A methionine on a loop, with a tyrosine close by on either side in the chain, marks the binding site on this Knr4/Smi1-like domain-containing protein from Bacillota. The rest of the site mixes aromatic rings, glycines and many acidic side chains.

Target sequence: MNGLDKAIEHLNHAHLDALLNPPTNDMILEHLKKEMGHIPADYIEFLKQCNGLTLYHSGDYCLFDAQEILSFHFSNDNLLCRSAWKIGYWMGYDIVINVDDIEKEYLYAGDCCSTDEFICVGNILNFIEEIVKNGGDPYWTINENQYRDFSKK

Starting minibinder: SRRRFYPELNKLMRYLRDNPDMTYEEAVAMVRRIYGGNPELLDFLLDALKKYYFRRNYYERKYGRWGRRR

Predicted structure:
């Protein structure tokens, strides 16, 4: 069992009322990959296992399914720069993938208005592990000095 | 920086989590009452309320009311 499989299993048994969406089909994934241009391989593997999820029966703790990612990115409500692909909403924070980021830690969290101050929160494995450890609460607001900014500085 | 508003955002989101029956209009009135003396923070939190209640409504349409058992 790889680390991602184990982390998802742990999340499901952590008493967080997790609702795990079934895997998405290859057509939707290929469309997402084409539109994003670059998407981290482990995030694709996440969507193949779990096409988004919520905690606590709530829209407050949400990683979007692939179609939601596409729909939001091209919606009029999206104020983020083109490299920022919103993949979730978590307790008031946007969770985004920086498609220009070639490093292993590509997830960022911040508010909806400017990516300049978004904080890297790891990769999908890190995110799931830290969310389980913290009961769903935003772990990136505790010690932000450990994380780099979205602007690749 | 906008990060300076994160502690108040955290407090607001936890309050809304603990008060699931609060309507958007009630939440706006509360935030204006508490934070009206700080225009930048007020604007930040009002935008957060719009996003929260949009997501709440979207979730209800997608999963039905059963999914709102906090």
């Amino acid at each position: 069992m790889n680390g991602l499989d184990k982390a998802i299993e742990h999340l499901n048994h952590a008493h967080l009322d997790a609702l795990l969406n079934p895997p998405t089909n290859d057509m939707i994934l290929e469309h997402l990959k084409k539109e994003m241009g670059h998407i981290p391989a482990d995030y694709i593997e996440f969507l193949k296992q779990c096409n988004g999820l919520t905690l606590y029966h709530s829209g407050d703790y949400c990683l979007f399914d692939a179609q939601e990612i596409l729909s939001f990115h091209f919606s009029n409500d999206n104020l983020l720069c083109r490299s920022a692909w919103k993949i979730g909403y978590w307790m008031g924070y946007d969770i985004v993938i920086n498609v220009d980021d070639i490093e292993k830690e590509y997830l960022y969290a911040g508010d909806c208005c400017s990516t300049d101050e978004f904080i890297c929160v790891g990769n999908i494995l890190n995110f799931i592990e830290e969310i389980v450890k913290n009961g769903g609460d935003p772990y990136w607001t505790i010690n932000e000095n450990q994380y780099r900014d979205f602007s690749k500085k | 920086s906008r990060r300076r508003f994160y502690p108040e955002l955290n407090k607001l989101m936890r309050y809304l989590r603990d008060n699931p029956d609060m309507t958007y209009e009630e939440a706006v009135a509360m935030v204006r009452r508490i934070y009206g003396g700080n225009p930048e923070l007020l604007d930040f939190l009002l935008d957060a309320l719009k996003k929260y209640y949009f997501r709440r409504n979207y979730y209800e349409r997608k999963y039905g009311r059963w999914g709102r058992r906090r």

The 70-residue binder meets the target mainly through two helices. Helix 1 lies against the target's Met91, the methionine in question, and helix 3 against its Phe64 and Tyr89. Every structure here is predicted, and every outcome is computed from those structures rather than measured.

## Round 1: position 55

Mutating the binder's arginine 55 to tyrosine greatly improves the modelled interface. Both side chains reach from helix 3 to the target's Phe64 and Tyr89, but tyrosine also meets Phe72, so it plausibly fits this aromatic patch better. Tyr55 is carried forward.

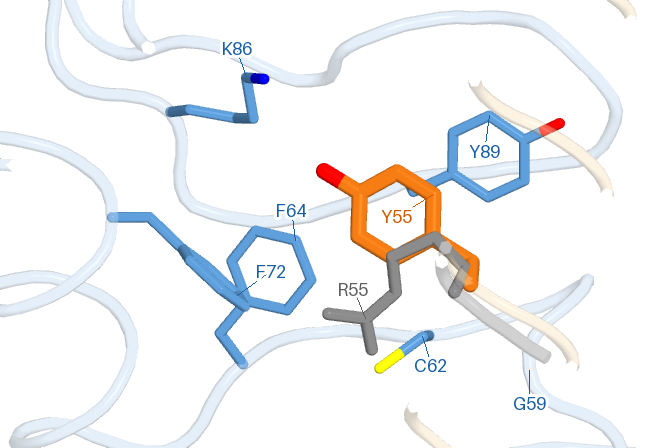
Arginine 55 (gray) to tyrosine (orange), with target residues including Phe64, Phe72 and Tyr89 in blue. Dashes in these pictures mark polar contacts in a single prediction; the discussion ignores those that don't recur across predictions.

## Round 2: position 7

Changing proline 7 to glutamine is predicted to be severely damaging. This helix 1 proline makes no lasting contact with the target, yet the mutant cannot be placed reliably. The contacts do not explain why.

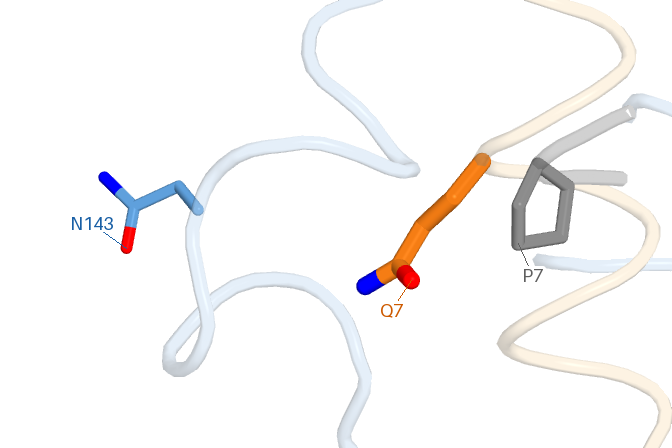
Proline 7 to glutamine, with the target's Asn143.

## Round 3: positions 6, 55 and 59

With tyrosine 6 to arginine, tyrosine 55 to arginine and tyrosine 59 to phenylalanine, the modelled interface deteriorates sharply. Beforehand, Tyr6 rests on the target's Tyr93 and Ile119, Tyr55 on its aromatic patch, and Tyr59 on its Thr54 and the loop from His57 to Gly59. The mutant has no dependable pose, and no single mutation can be blamed.

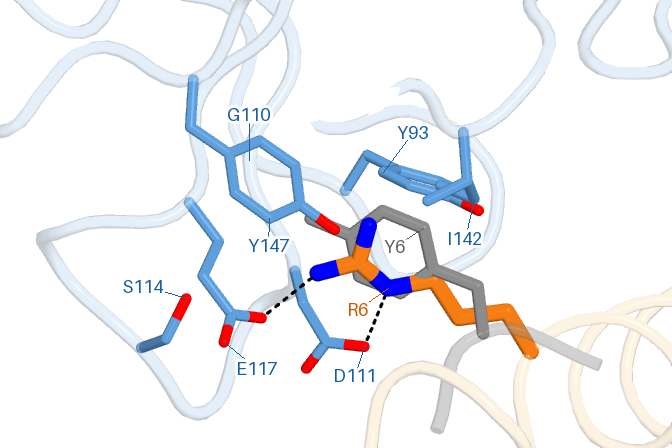
Tyrosine 6 to arginine, with the target's Tyr93, Asp111 and Glu117.

## Round 4: position 63

The mutation of tyrosine 63 to glutamate is predicted to be damaging. On helix 3, the tyrosine touches the target's Leu19 and hydrogen-bonds to its Asn21. Glutamate, shorter and lacking a ring, keeps neither contact.

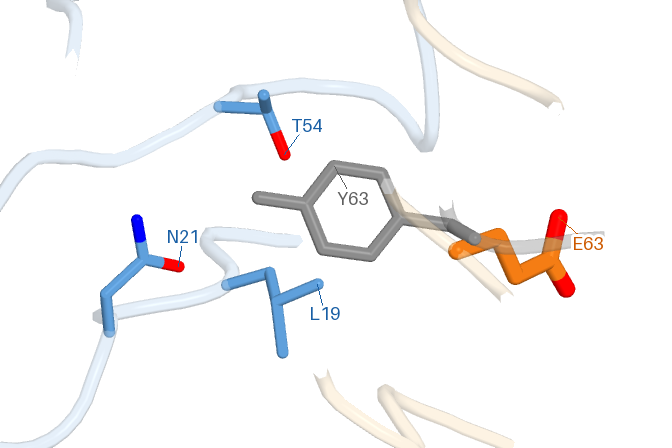
Tyrosine 63 to glutamate, with the target's Leu19, Asn21 and Thr54.

## Round 5: position 9

Trimming leucine 9 to alanine makes the modelled interface deteriorate greatly. Leucine sets helix 1 against the target's Gly92 and Tyr93, which alanine seems too short to reach. The binder shifts, and its Arg17 loses a salt bridge to the target's Asp137.

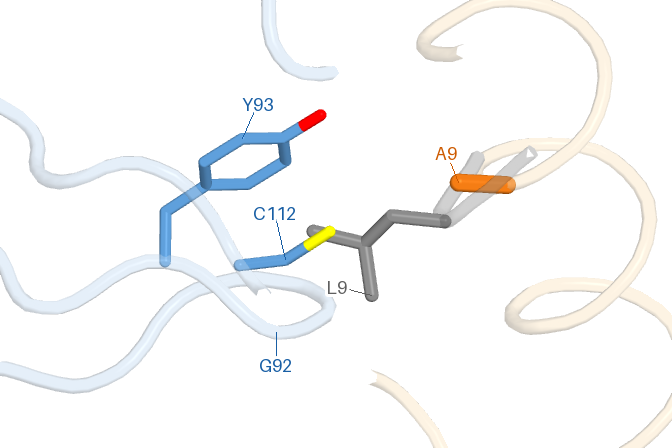
Leucine 9 to alanine, with the target's Gly92, Tyr93 and Cys112.

## Round 6: position 14

Changing arginine 14 to phenylalanine is predicted to be tolerated, with no clear gain. The helix 1 arginine only grazes the target's Met91 and Asp137, whereas the ring lies against both. More contact need not mean a better design, and Arg14 stays.

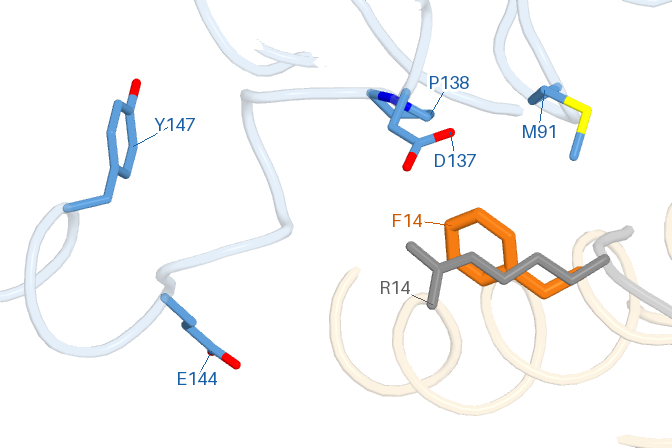
Arginine 14 to phenylalanine, with the target's Met91, Asp137 and Pro138.

## Round 7: position 13

Mutating methionine 13 to phenylalanine is predicted to be strongly damaging. Either helix 1 side chain touches the target's Met91 and Gly92, but the binder moves: Tyr55 leaves the target's Phe64, and Tyr63 leaves the target's Leu19. In this sequence, the rigid ring may fit only at the expense of contacts elsewhere.

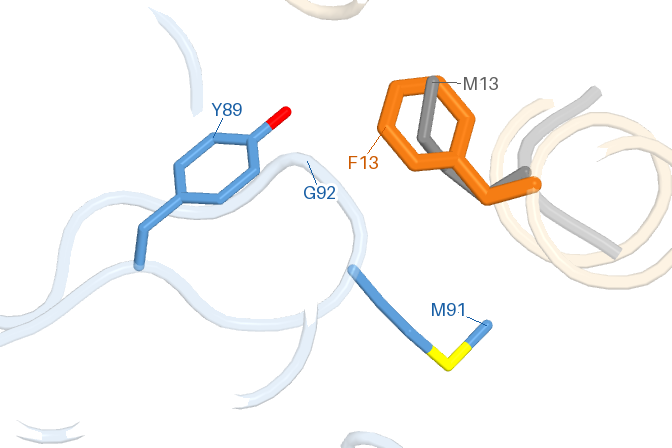
Methionine 13 to phenylalanine, with the target's Tyr89, Met91 and Gly92.

## Round 8: position 52

With tyrosine 52 to histidine, the modelled interface improves. Tyrosine simply leans on the target's Asp60, while histidine hydrogen-bonds to it from helix 3, probably a better match for a carboxylate. The binder also gains contacts with the target's Cys62, Thr54 and His57. His52 joins Tyr55 in the best design so far.

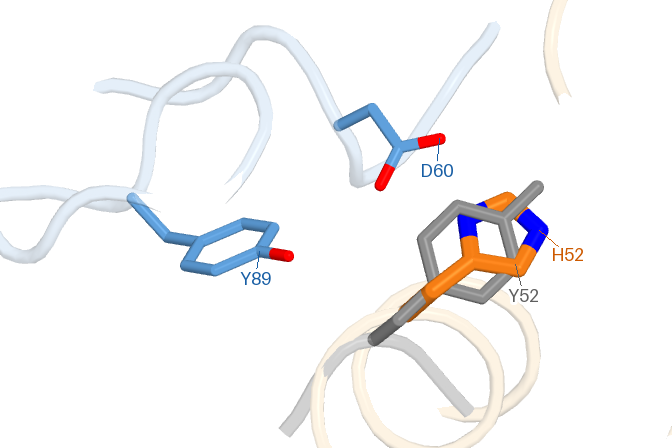
Tyrosine 52 to histidine, with the target's Asp60 and Tyr89.

## Round 9: position 9

Enlarging leucine 9 to tyrosine is predicted to be very damaging. Tyrosine keeps leucine's contacts, reaches the target's Cys112 and hydrogen-bonds to its Gly92 backbone. However, the pose shifts, and the binder's Arg2 loses its backbone hydrogen bond to the target's Glu117. Taken with alanine, this suggests that the position needs a medium-sized side chain.

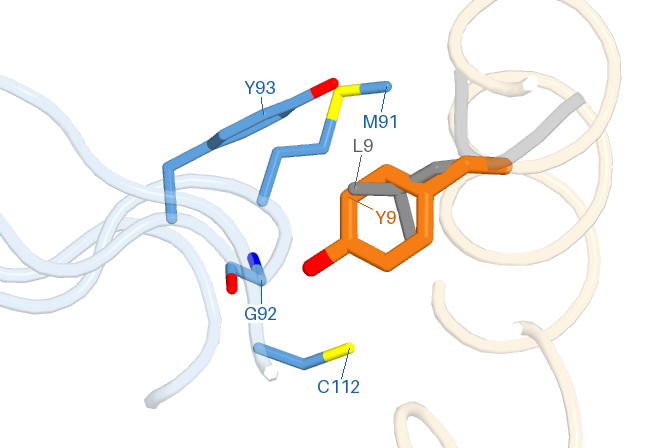
Leucine 9 to tyrosine, with the target's Gly92, Tyr93 and Cys112.

## Round 10: position 17

After mutation of arginine 17 to leucine, the modelled interface deteriorates. Helix 1 trades a salt bridge with the target's Asp137 for packing against its Asp60 and Met91, which apparently does not make up for the lost charge pair.

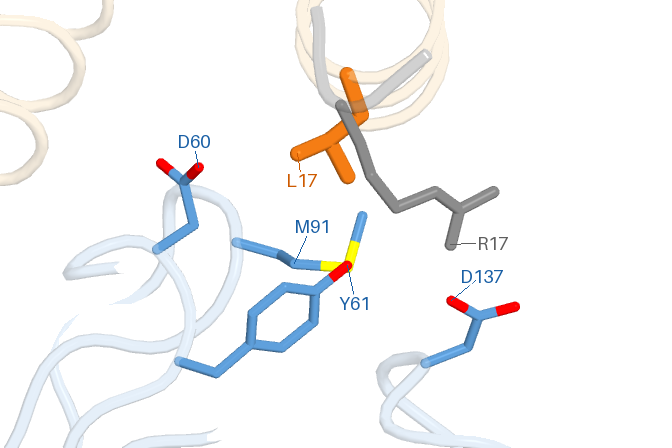
Arginine 17 to leucine, with the target's Asp60, Met91 and Asp137.

## Round 11: position 5

Changing phenylalanine 5 to tyrosine leaves the modelled interface about as good as before. Neither ring on helix 1 engages the target consistently, so the added hydroxyl likely has little to do. Phe5 stays.

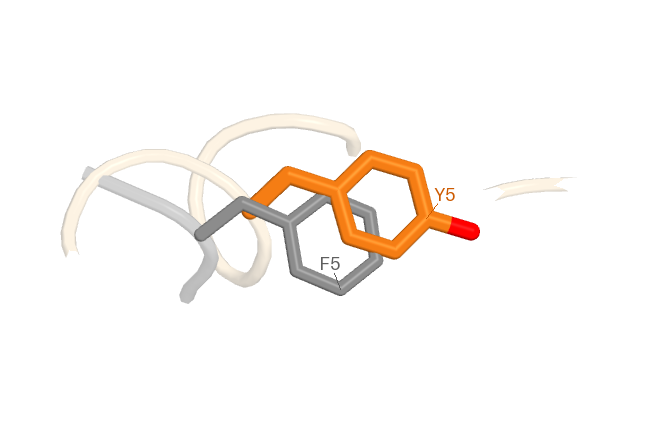
Phenylalanine 5 to tyrosine, with no target residue near enough to show.

## Round 12: position 55

Returning tyrosine 55 to arginine is predicted to be damaging. In the best design so far, tyrosine contacts the target's Gly59, Phe64 and Tyr89 and hydrogen-bonds to its Lys86. Arginine bonds to the Gly59 backbone but gives up Phe64 and Lys86. The binder's Lys51 also loses its salt bridge to the target's Asp94.

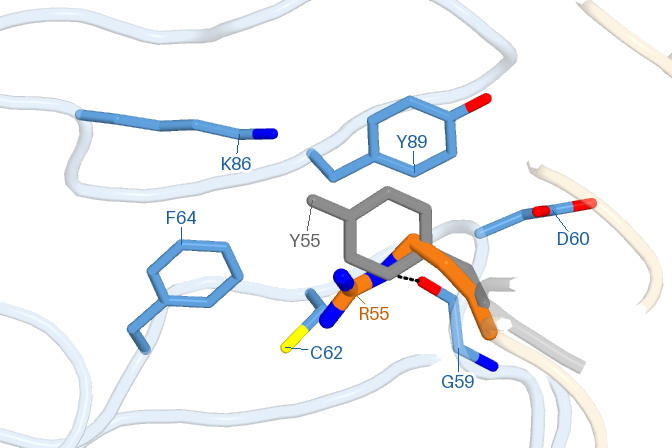
Tyrosine 55 to arginine, with the target's Gly59, Phe64, Lys86 and Tyr89.

## Round 13: position 69

The mutation of arginine 69 to tyrosine is predicted to be tolerated. Helix 4 loses a contact with the target's His57, which therefore seems to contribute little. With nothing gained, Arg69 remains.

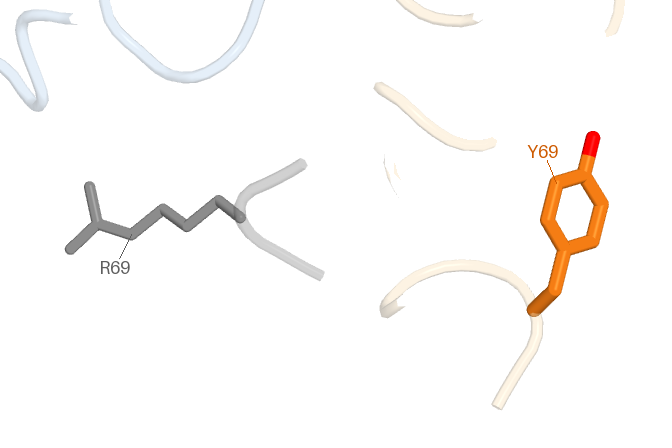
Arginine 69 to tyrosine, with the old binder overlaid on the new pose and no target residue near enough to show.

## Round 14: positions 10, 44 and 52

Combining asparagine 10 to tyrosine, phenylalanine 44 to asparagine and histidine 52 to tyrosine makes the modelled interface deteriorate steeply. Beforehand, Asn10 hydrogen-bonds to the target's Tyr93 and Thr141, Phe44 touches its Asp111, and His52 bonds to its Asp60. The mutant's placement is too uncertain to interpret, and the three effects cannot be separated.

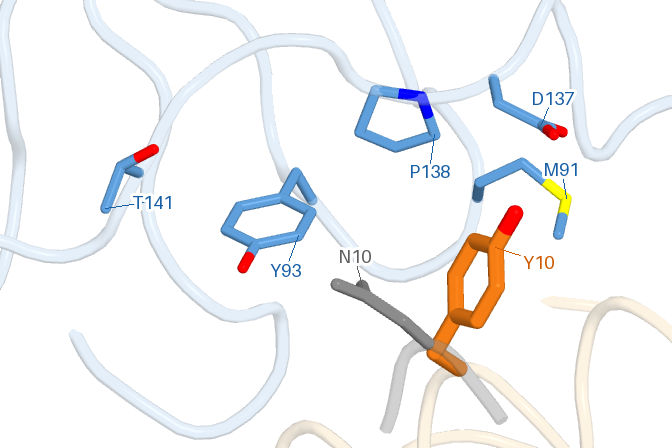
Asparagine 10 to tyrosine, with the target's Met91, Tyr93 and Thr141.

## Round 15: positions 13, 52 and 58

Together, methionine 13 to phenylalanine, histidine 52 to arginine and tyrosine 58 to arginine are predicted to be advantageous. Phe13 keeps methionine's contacts and adds the target's Asp60, with which Arg52 now forms a salt bridge. Further along helix 3, Arg58 replaces a hydrogen bond to the target's Glu68 with another salt bridge.

Charge pairing is a plausible reason, though no mutation can take the credit alone. Phe13 fares badly in round 7, so its effect may depend on the surrounding sequence. All three are carried forward.

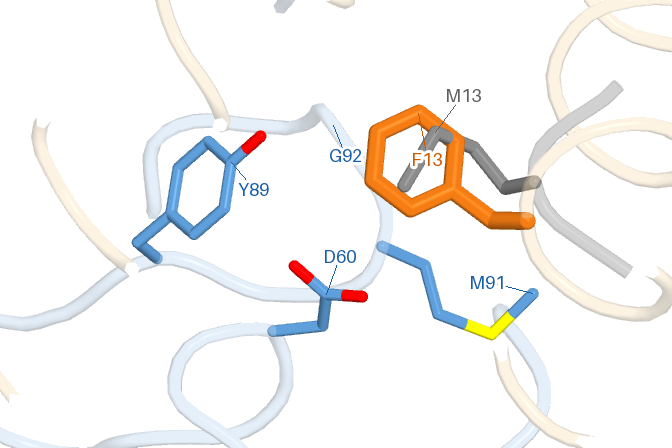
Methionine 13 to phenylalanine, with the target's Asp60, Met91 and Gly92.

## Round 16: position 63

With tyrosine 63 to isoleucine, the modelled interface deteriorates. Tyrosine spans the target's Leu19, Asn21 and Thr54 and hydrogen-bonds to Asn21. Isoleucine holds none of these, suggesting that a hydrophobic side chain is not enough without tyrosine's reach or polar tip.

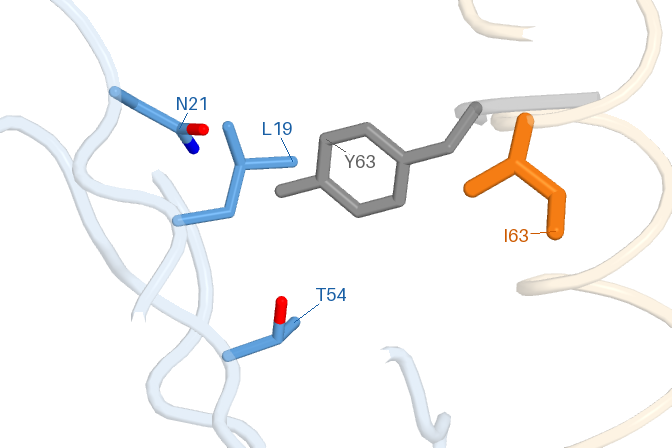
Tyrosine 63 to isoleucine, with the target's Leu19, Asn21 and Thr54.

## Round 17: positions 13, 52 and 58

The combination of phenylalanine 13 to methionine, arginine 52 to tyrosine and arginine 58 to glutamate is predicted to be severely damaging. The salt bridges to the target's Asp60 and Glu68 vanish, and Met13 does not reach Asp60. The binder's Glu58 finds no stable partner and may be repelled by the acidic surface, although its share of the loss is unknown.

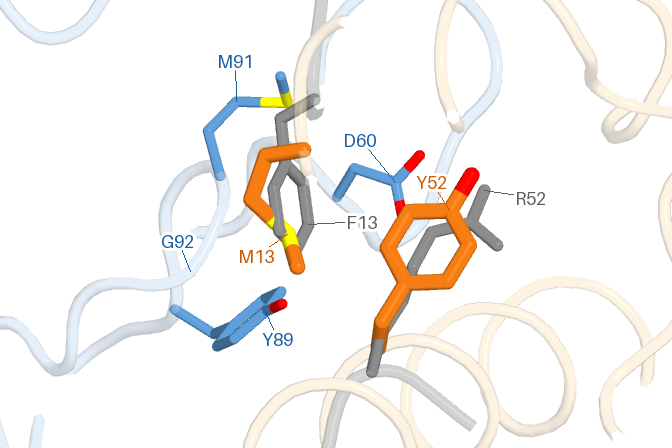
Phenylalanine 13 to methionine and arginine 52 to tyrosine, with the target's Asp60, Met91 and Gly92.

## Round 18: position 55

Changing tyrosine 55 to phenylalanine makes the modelled interface deteriorate sharply. The ring still lies against the target's Phe64 and Tyr89, but the hydrogen bond to its Lys86 is gone. Since only the hydroxyl is removed, aromatic packing alone appears insufficient here.

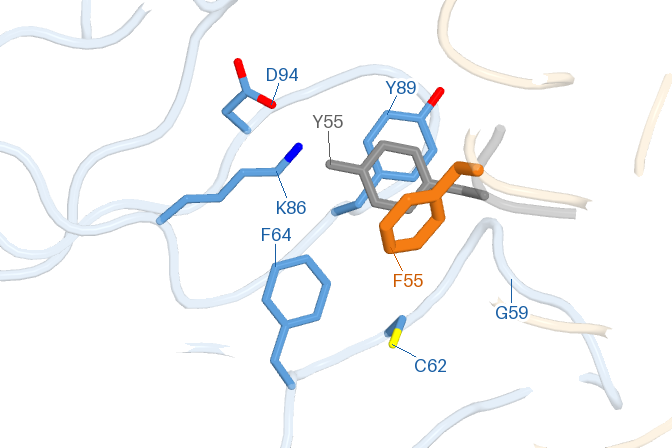
Tyrosine 55 to phenylalanine, with the target's Phe64, Lys86 and Tyr89.

## Round 19: positions 2, 52 and 55

Mutating arginine 2 to leucine, arginine 52 to isoleucine and tyrosine 55 to valine is predicted to be highly damaging. Leu2, on helix 1, and Ile52 merely brush the target's Asp111 and Asp60, where the arginines form salt bridges. Val55 misses the target's Phe64 and Lys86. Any of these losses could contribute.

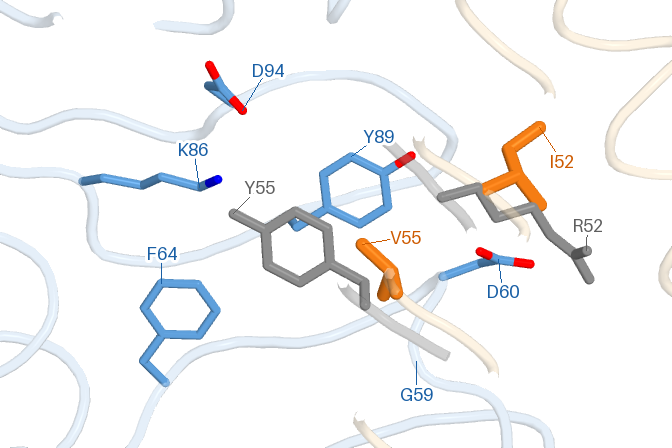
Tyrosine 55 to valine and arginine 52 to isoleucine, with the target's Asp60, Phe64, Lys86 and Tyr89.

## What the predictions favor

The best design overall comes from round 15: SRRRFYPELNKLFRYLRDNPDMTYEEAVAMVRRIYGGNPELLDFLLDALKKRYFYRNRYERKYGRWGRRR

It differs from the start by methionine 13 to phenylalanine, tyrosine 52 to arginine, arginine 55 to tyrosine and tyrosine 58 to arginine. Its interface is modelled with confidence and predicted to be far better than the starting one.

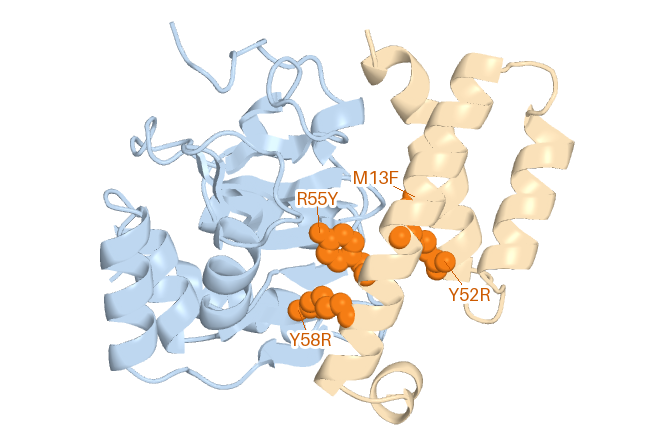
The final complex, with the target pale blue, the binder pale orange and the side chains that differ from the start as orange spheres.

On helix 3, the predictions favor tyrosines that both pack and hydrogen-bond: Tyr55 at the target's Phe64, Tyr89 and Lys86, and Tyr63 at its Leu19 and Asn21. On helix 1, they favor a medium-sized Leu9 against the target's Tyr93, and keeping Pro7 despite its lack of contacts.

They also favor positive charges that meet particular acids. Arg17 pairs with the target's Asp137, while Arg52 and Arg58 pair with its Asp60 and Glu68, these last two being supported only as a set with Phe13. Binder positions 5, 14 and 69 each tolerate the one substitution tried.

The models argue against shrinking or enlarging Leu9, replacing Tyr55 or Tyr63, introducing Phe13 alone, and exchanging the salt-bridging arginines for hydrophobic or acidic side chains.